The target is an MmcB family DNA repair protein from Lactobacillaceae, or possibly one domain of it. The site is a patch of strands and loops bearing several arginines and aromatic side chains.

Target sequence: MTKTLDTKNVEHALWRFTHKLGVYGCFEVTLGLGMTRDHKEIVDYITYDKTGVVRCYEIKTSYADFKSSARKSWWGNFNYLVVTPEVYSKIEANRDIIGGIGIYVVGENGLPESVRRGSRHQLTVGERVSIIESMVRSMDREEQKLYRIKPY

Starting minibinder: GLFDYKVDENSPDVKDIKAELLQMKAQGQTSLDNLKLYVKNIVEDSKPEGIKEEKIKKLMSVAIVFIKELLGVDEKVLKILKDTVKKEMAKN

A model of the two together, with the target as the first chain:
């Protein structure tokens, strides 16, 4: 399934927003390994920073996608929906606010704008290590793909 | 002033702050050091989120109101927390 143009725009905005010294980001991270063996969950974008804070982002570029998407476990210290203005307008109109979950709106060519603060959640050391390990695994997978195309 | 903000308890942000403080109370994590860290974290967490200073001031005012109302801290502790807020806001 190929990504829509809106999804690519939002992903690029997230990268621009988070591409800073000491912040490590990874797209499409599979979580659940080492946390539970019952299910796996793909998180659209995760950042980890030098202070040990994990931020999870879920991109929704249509309201139907928001309403129909799989249930999320919200693994991060902070967890966010990242949506277009159209999707946010519908979330507000239908009062679909999820407690503790932050919301970013990404307009055309803009950086993400916070319209709702995310609540901080505690992670155990084991949970944090498991998330970082999953990010490393995803990064290694992408590194291998790039190396095969263009060896160093 | 900074702490005279009228709280709208129906605001989702306000409800989230109330829930966070009630959870801290339930977990026995309401020492002065923990409360100082909580208010400091609101400012520090807001920088990566890109939250505007006006909204940060609102969130801090709400936090102080609920720390007083839900946790019943004395005026000496409230003054320390307000000073902590002012210090953290000045760093922005």
């Amino acid at each position: 399934m190929t990504k829509t143009l809106d999804t690519k725009n939002v992903e690029h905005a997230l990268w621009r927003f988070t591409h800073k010294l000491g912040v490590y980001g990874c797209f499409e991270v599979t979580l659940g390994l080492g946390m539970t063996r019952d299910h796996k969950e793909i998180v659209d974008y995760i950042t980890y920073d030098k202070t040990g804070v994990v931020r999870c982002y879920e991109i929704k570029t249509s309201y139907a996608d928001f309403k129909s998407s799989a249930r999320k476990s919200w693994w991060g210290n902070f967890n966010y929906l990242v949506v277009t203005p159209e999707v946010y307008s519908k979330i507000e109109a239908n009062r679909d606010i999820i407690g503790g979950i932050g919301i970013y709106v990404v307009g055309e060519n803009g950086l993400p704008e916070s319209v709702r603060r995310g609540s901080r959640h505690q992670l155990t050391v084991g949970e944090r290590v498991s998330i970082i390990e999953s990010m490393v695994r995803s990064m290694d997978r992408e590194e291998q793909k790039l190396y095969r195309i263009k060896p160093y | 002033g900074l702490f005279d903000y009228k709280v709208d308890e129906n605001s989702p942000d306000v409800k989230d702050i109330k829930a966070e403080l009630l959870q801290m109370k339930a977990q026995g994590q309401t020492s002065l050091d923990n409360l100082k860290l909580y208010v400091k974290n609101i400012v520090e967490d807001s920088k990566p989120e890109g939250i505007k200073e006006e909204k940060i001031k609102k969130l801090m005012s709400v936090a102080i109101v609920f720390i007083k109302e839900l946790l019943g801290v004395d005026e000496k502790v409230l003054k320390i927390l307000k000073d902590t807020v002012k210090k953290e806001m000045a760093k922005n």

All structures and binding changes here are computational predictions, not observations. Each trial alters the reference, meaning the best design so far, and is ranked against it. Replaced residues belong to the binder, and the partners they touch belong to the target.

Problem 1. Asn41, in helix 2, grazes Arg120. What does N41L do?

Solution. It ranks worse, with no reliable binding pose. So slight a contact does little to explain this.

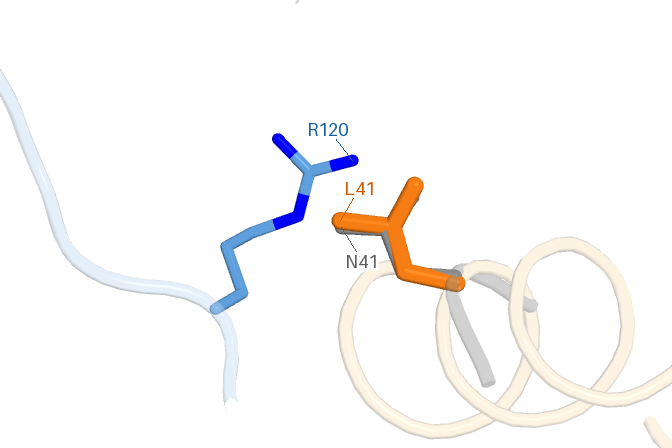
N41L near Arg120, overlaid on the reference pose, with the old side chain gray, the new orange and target residues blue. Only one of the repeated predictions is pictured each time, with dashes for its possible hydrogen bonds; the description keeps to bonds found in a majority of the models.

Problem 2. Asp13, in helix 1, hydrogen-bonds to the Arg117 backbone. Asp45, in helix 2, lies against Phe78 and forms a salt bridge with Arg120. How do D13E and D45K fare together?

Solution. The pair ranks worse and cannot be placed confidently. Lysine may be repelled by Arg120, though either replacement could be responsible.

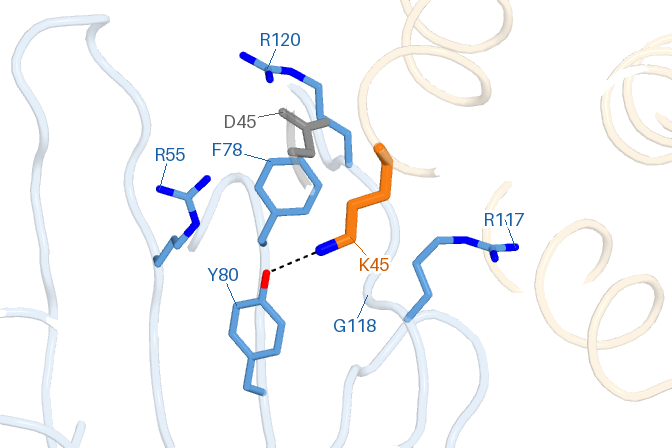
D45K with Arg55, Phe78 and Arg120.

Problem 3. D45N alters the same partner of Arg120, while K55E replaces a helix 3 lysine that hydrogen-bonds to the Val115 backbone. What follows?

Solution. The design ranks worse, its pose uncertain. Asparagine lacks aspartate's charge, and glutamate cannot donate lysine's hydrogen bond. Either loss might matter.

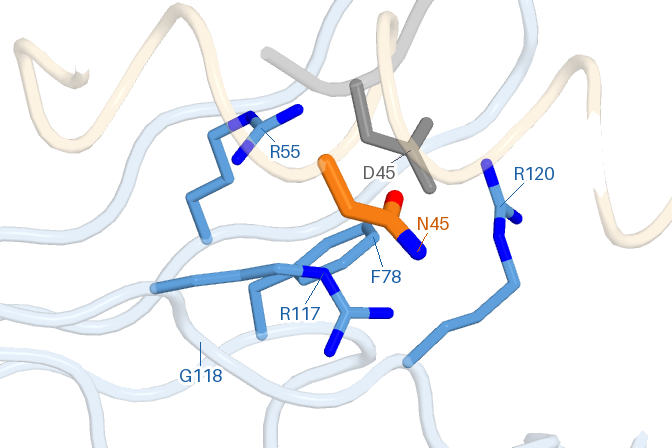
D45N near Phe78 and Arg120, overlaid on the reference pose.

Problem 4. Gln27, in helix 1, makes no lasting target contact. Does Q27N matter?

Solution. The ranking is about level. Asparagine also stays clear of the target, so shortening this side chain probably leaves the interface undisturbed.

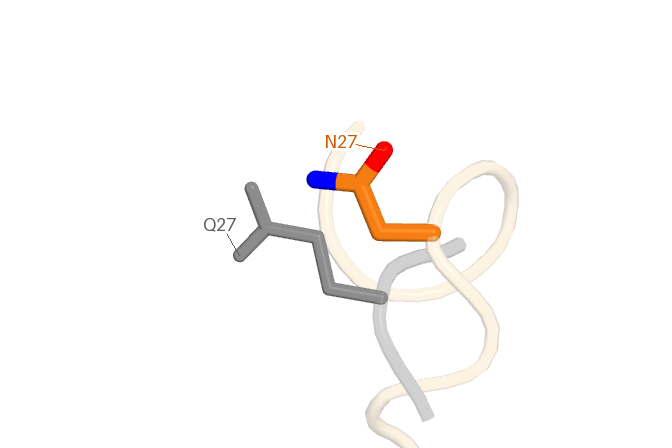
Q27N, with no target residue close enough to draw.

Problem 5. D45Y puts an aromatic ring where aspartate meets Phe78 and Arg120. How does it rank?

Solution. Worse, and no dependable pose emerges. A ring could in principle stack with either neighbor, but apparently cannot substitute for the salt bridge.

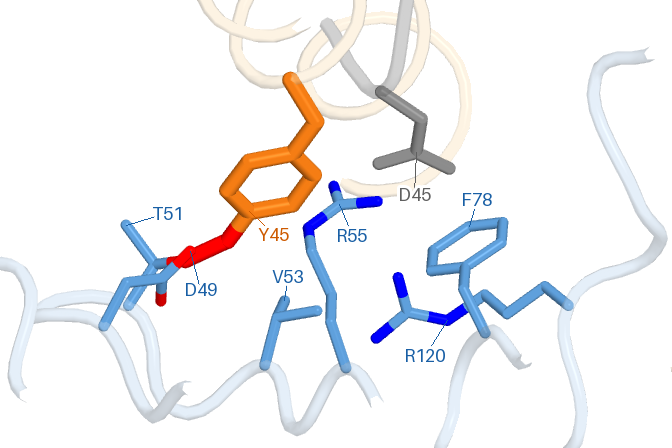
D45Y with Arg55, Phe78 and Arg120.

Problem 6. Glu20, in helix 1, pairs with Arg117 and both packs against and hydrogen-bonds to Ser119. What comes of E20R?

Solution. This ranks worse and lacks a convincing pose. Reversing the charge probably turns attraction to Arg117 into repulsion.

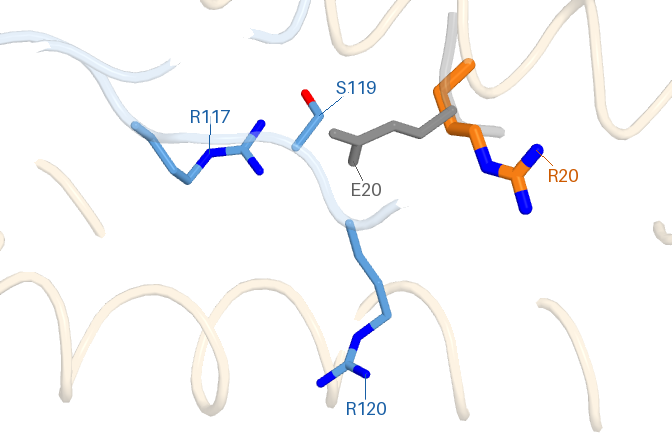
E20R with Arg117, Ser119 and Arg120.

Problem 7. D45S offers Phe78 and Arg120 a small hydroxyl group in place of a carboxylate. What happens?

Solution. Serine ranks worse, leaving the pose unsettled. Since small and large neutral residues both fall short, the missing charge is the likelier cause than size.

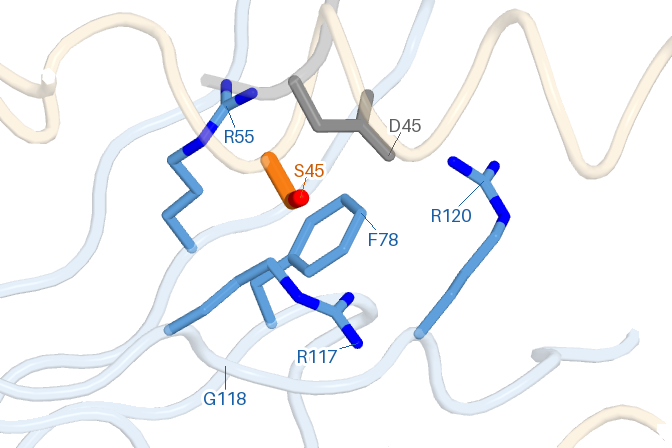
D45S with Phe78 and Arg120.

Problem 8. Neither Glu9, in a loop, nor Ile64, in helix 3, steadily touches the target. What do E9Y and I64F do together?

Solution. They rank better and enter the reference. Neither ring gains a steady contact, while binder Glu49 stops packing on Tyr104 and binder Lys55 loses its bond to Val115. The contacts do not explain the gain, and neither replacement can claim it alone.

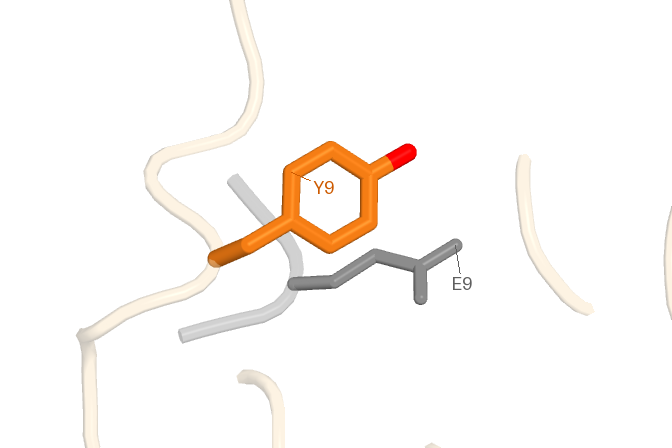
E9Y, with no target residue close enough to draw.

Problem 9. Pro48, in helix 2, rests against the target's Arg55. How does P48A compare?

Solution. It ranks far better and is kept. Alanine only brushes Phe17 and Arg55, but binder Lys55 regains its bond to Val115. Proline lacks the backbone hydrogen used in helical hydrogen bonding, so removing it may let the helix settle more favorably.

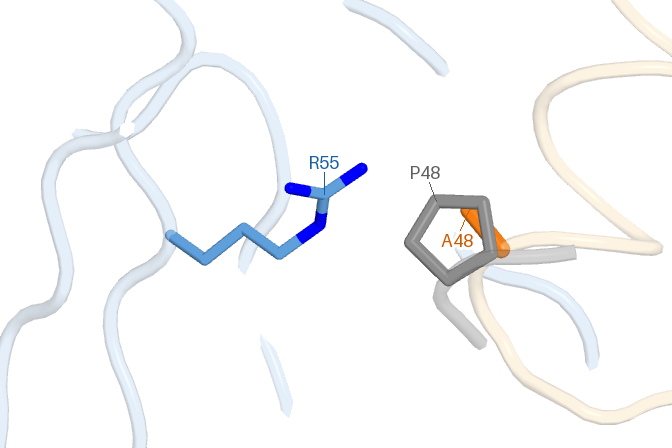
P48A with the target's Arg55.

Problem 10. Glu49, in helix 2, packs against Tyr80 and hydrogen-bonds to it and to the Gly118 backbone, while its own backbone bonds to Tyr104. What if E49S accompanies D45Q, at the residue facing Phe78 and Arg120?

Solution. The combination ranks far worse, without a trustworthy pose. Two negative charges vanish and serine is probably too short for glutamate's bonds, but this trial cannot apportion the loss.

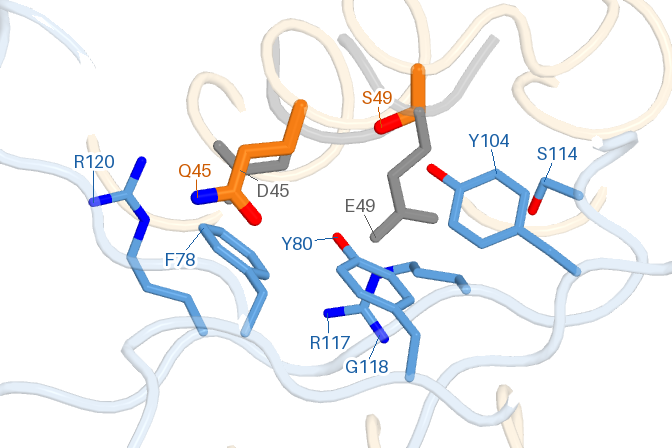
E49S and D45Q near Phe78, Tyr80 and Arg120, overlaid on the reference pose.

Problem 11. Phe66, in helix 3, has no persistent target partner. What is the effect of F66L?

Solution. The rank hardly moves, and the reference stands. Leucine finds no partner either, and presumably serves the fold about equally well.

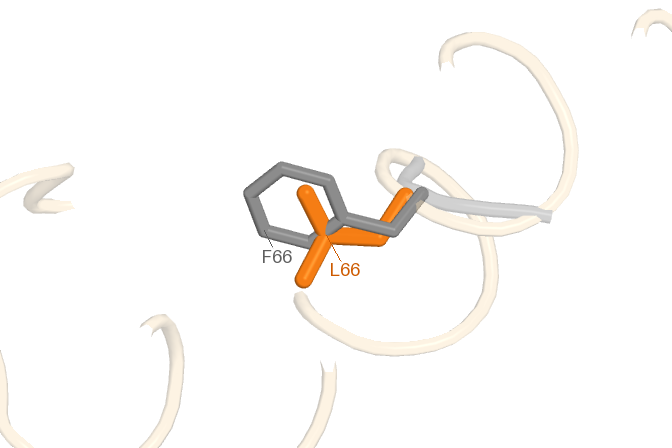
F66L, with no target residue close enough to draw.

Problem 12. Ala48 lightly touches Phe17 and Arg55. How does the larger side chain of A48I fare?

Solution. Isoleucine ranks better and is carried forward. It makes the same faint contacts, so they offer no clear explanation, though extra nonpolar bulk may help.

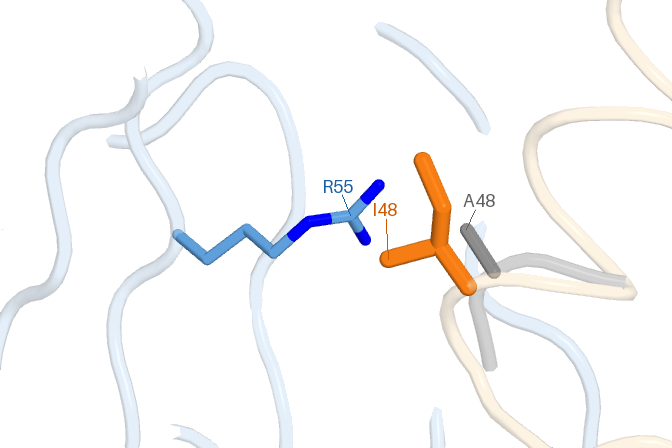
A48I with the target's Arg55.

Problem 13. Ile51, in the loop after helix 2, leans on Arg117. What does I51M change?

Solution. The variant ranks worse. Methionine still meets Arg117, binder Glu49 adds contacts with Tyr104 and Ser114, and binder Lys55 packs against Val115. More contacts need not mean stronger predicted binding; perhaps branched isoleucine holds the loop more firmly.

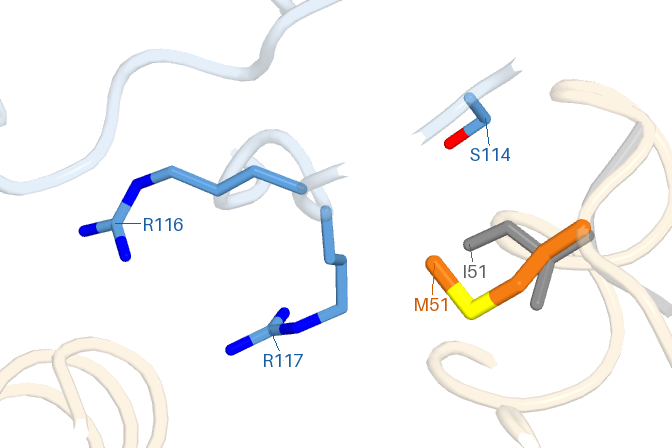
I51M with Ser114, Arg116 and Arg117.

Problem 14. Pro12, in helix 1, sits against Ile97, and Glu20 engages Arg117 and Ser119. How do P12W and E20N rank together?

Solution. Far worse. Tryptophan lies against Arg116 instead, and asparagine has no steady partner. Binder Asp16 leaves Gly100 and Arg116 for Arg117 and Ser119, binder Asp13 also pairs with Arg117, and binder Lys55 releases Val115. Helix 1 seems to slip along the site, whether from added bulk, lost charge or both.

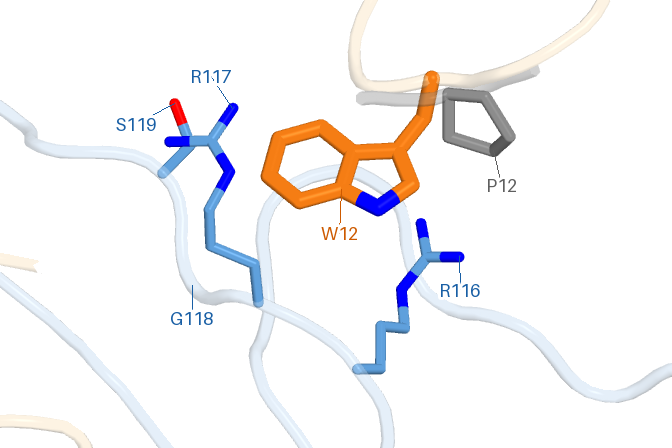
P12W with Arg116 and Arg117, the old binder overlaid on the new pose.

Problem 15. Asp45 still contacts Phe78 and Arg120. What does D45Q do by itself?

Solution. It ranks worse. Glutamine keeps the Phe78 contact and hydrogen-bonds to the target's Arg55, and binder Glu49 now packs against Arg117. These apparently fail to repay the lost salt bridge to Arg120.

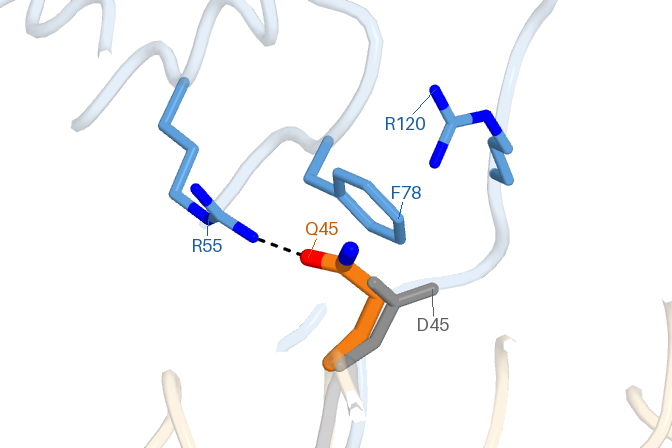
D45Q with Arg55, Phe78 and Arg120.

Problem 16. E20N changes the partner of Arg117 and Ser119, and E49M that of Tyr80, Tyr104 and Gly118. What results?

Solution. The design ranks far worse, with no secure pose. Methionine has roughly glutamate's reach but not its hydrogen-bonding ability, and both positions lose their charge. Either replacement could contribute.

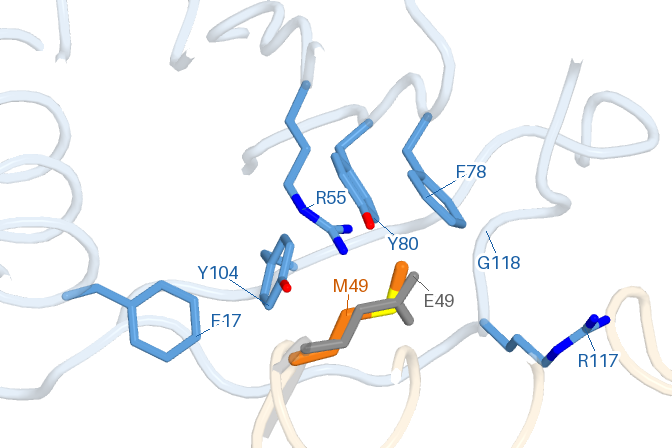
E49M near Tyr80, Tyr104 and Gly118, overlaid on the reference pose.

Problem 17. In helix 2, Asn41 now packs against Arg120, and Ile42 skims Arg117. How do N41L and I42F fare together?

Solution. The pair ranks better and is adopted. Leucine lies against Arg120 and phenylalanine against Arg117, while binder Glu49 gains packing with Tyr104 and Arg117 and a hydrogen bond to Ser114. Arginine's carbon chain and flat charged tip can suit nonpolar and aromatic neighbors. N41L alone ranked worse, but in an earlier reference, so the credit cannot be assigned to I42F alone.

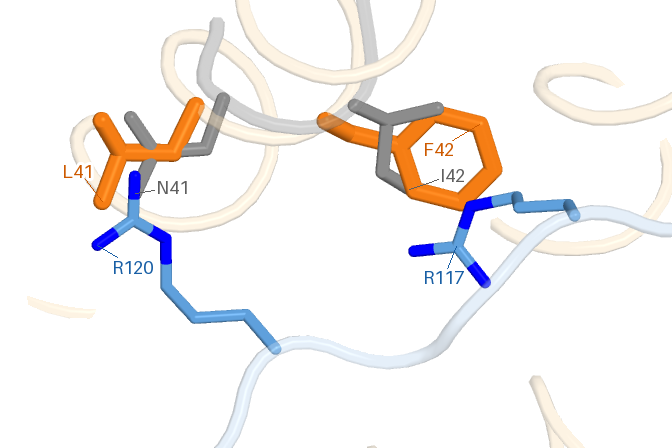
N41L and I42F with Arg117 and Arg120.

Problem 18. Glu49 hydrogen-bonds with Tyr80, Tyr104, Ser114 and Gly118, and also lies against Arg117. What does E49L do?

Solution. Leucine ranks far worse, and the pose becomes unreliable. It cannot make side-chain hydrogen bonds, which suggests that this spot needs polar chemistry despite its aromatic walls.

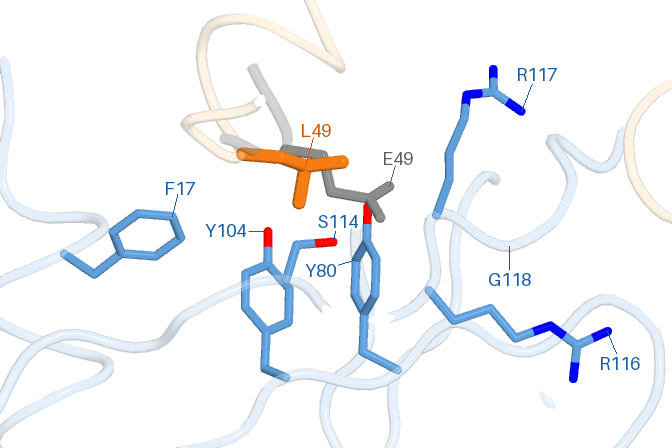
E49L with Tyr80, Tyr104, Ser114, Arg117 and Gly118.

The best design carries E9Y, N41L, I42F, P48I and I64F. It ranks far better than the start, and its interface is predicted with confidence.

Final sequence: GLFDYKVDYNSPDVKDIKAELLQMKAQGQTSLDNLKLYVKLFVEDSKIEGIKEEKIKKLMSVAFVFIKELLGVDEKVLKILKDTVKKEMAKN

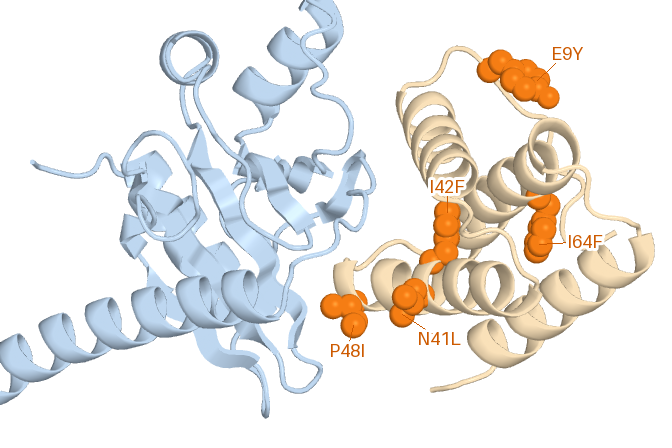
The final complex, target pale blue and binder pale orange, with changed side chains as orange spheres.

The predictions favor a binder that meets this arginine-rich site with well-placed acids: Asp45 against Arg120 and Phe78, Glu20 against Arg117 and Ser119, and Glu49 among Tyr80, Tyr104, Ser114 and Gly118. Binder Asp16 also pairs with Arg116 and binder Lys55 bonds to the Val115 backbone, though neither is tested alone.

Around these polar contacts, the predictions favor nonpolar packing, with Leu41 on Arg120, Phe42, Ile51 and Leu59 on Arg117, and Pro12 on Ile97. Binder position 48 does better with alanine than proline, and better still with isoleucine. The changes to avoid are neutralizing or reversing the acids at binder positions 20, 45 and 49, and putting methionine at 51.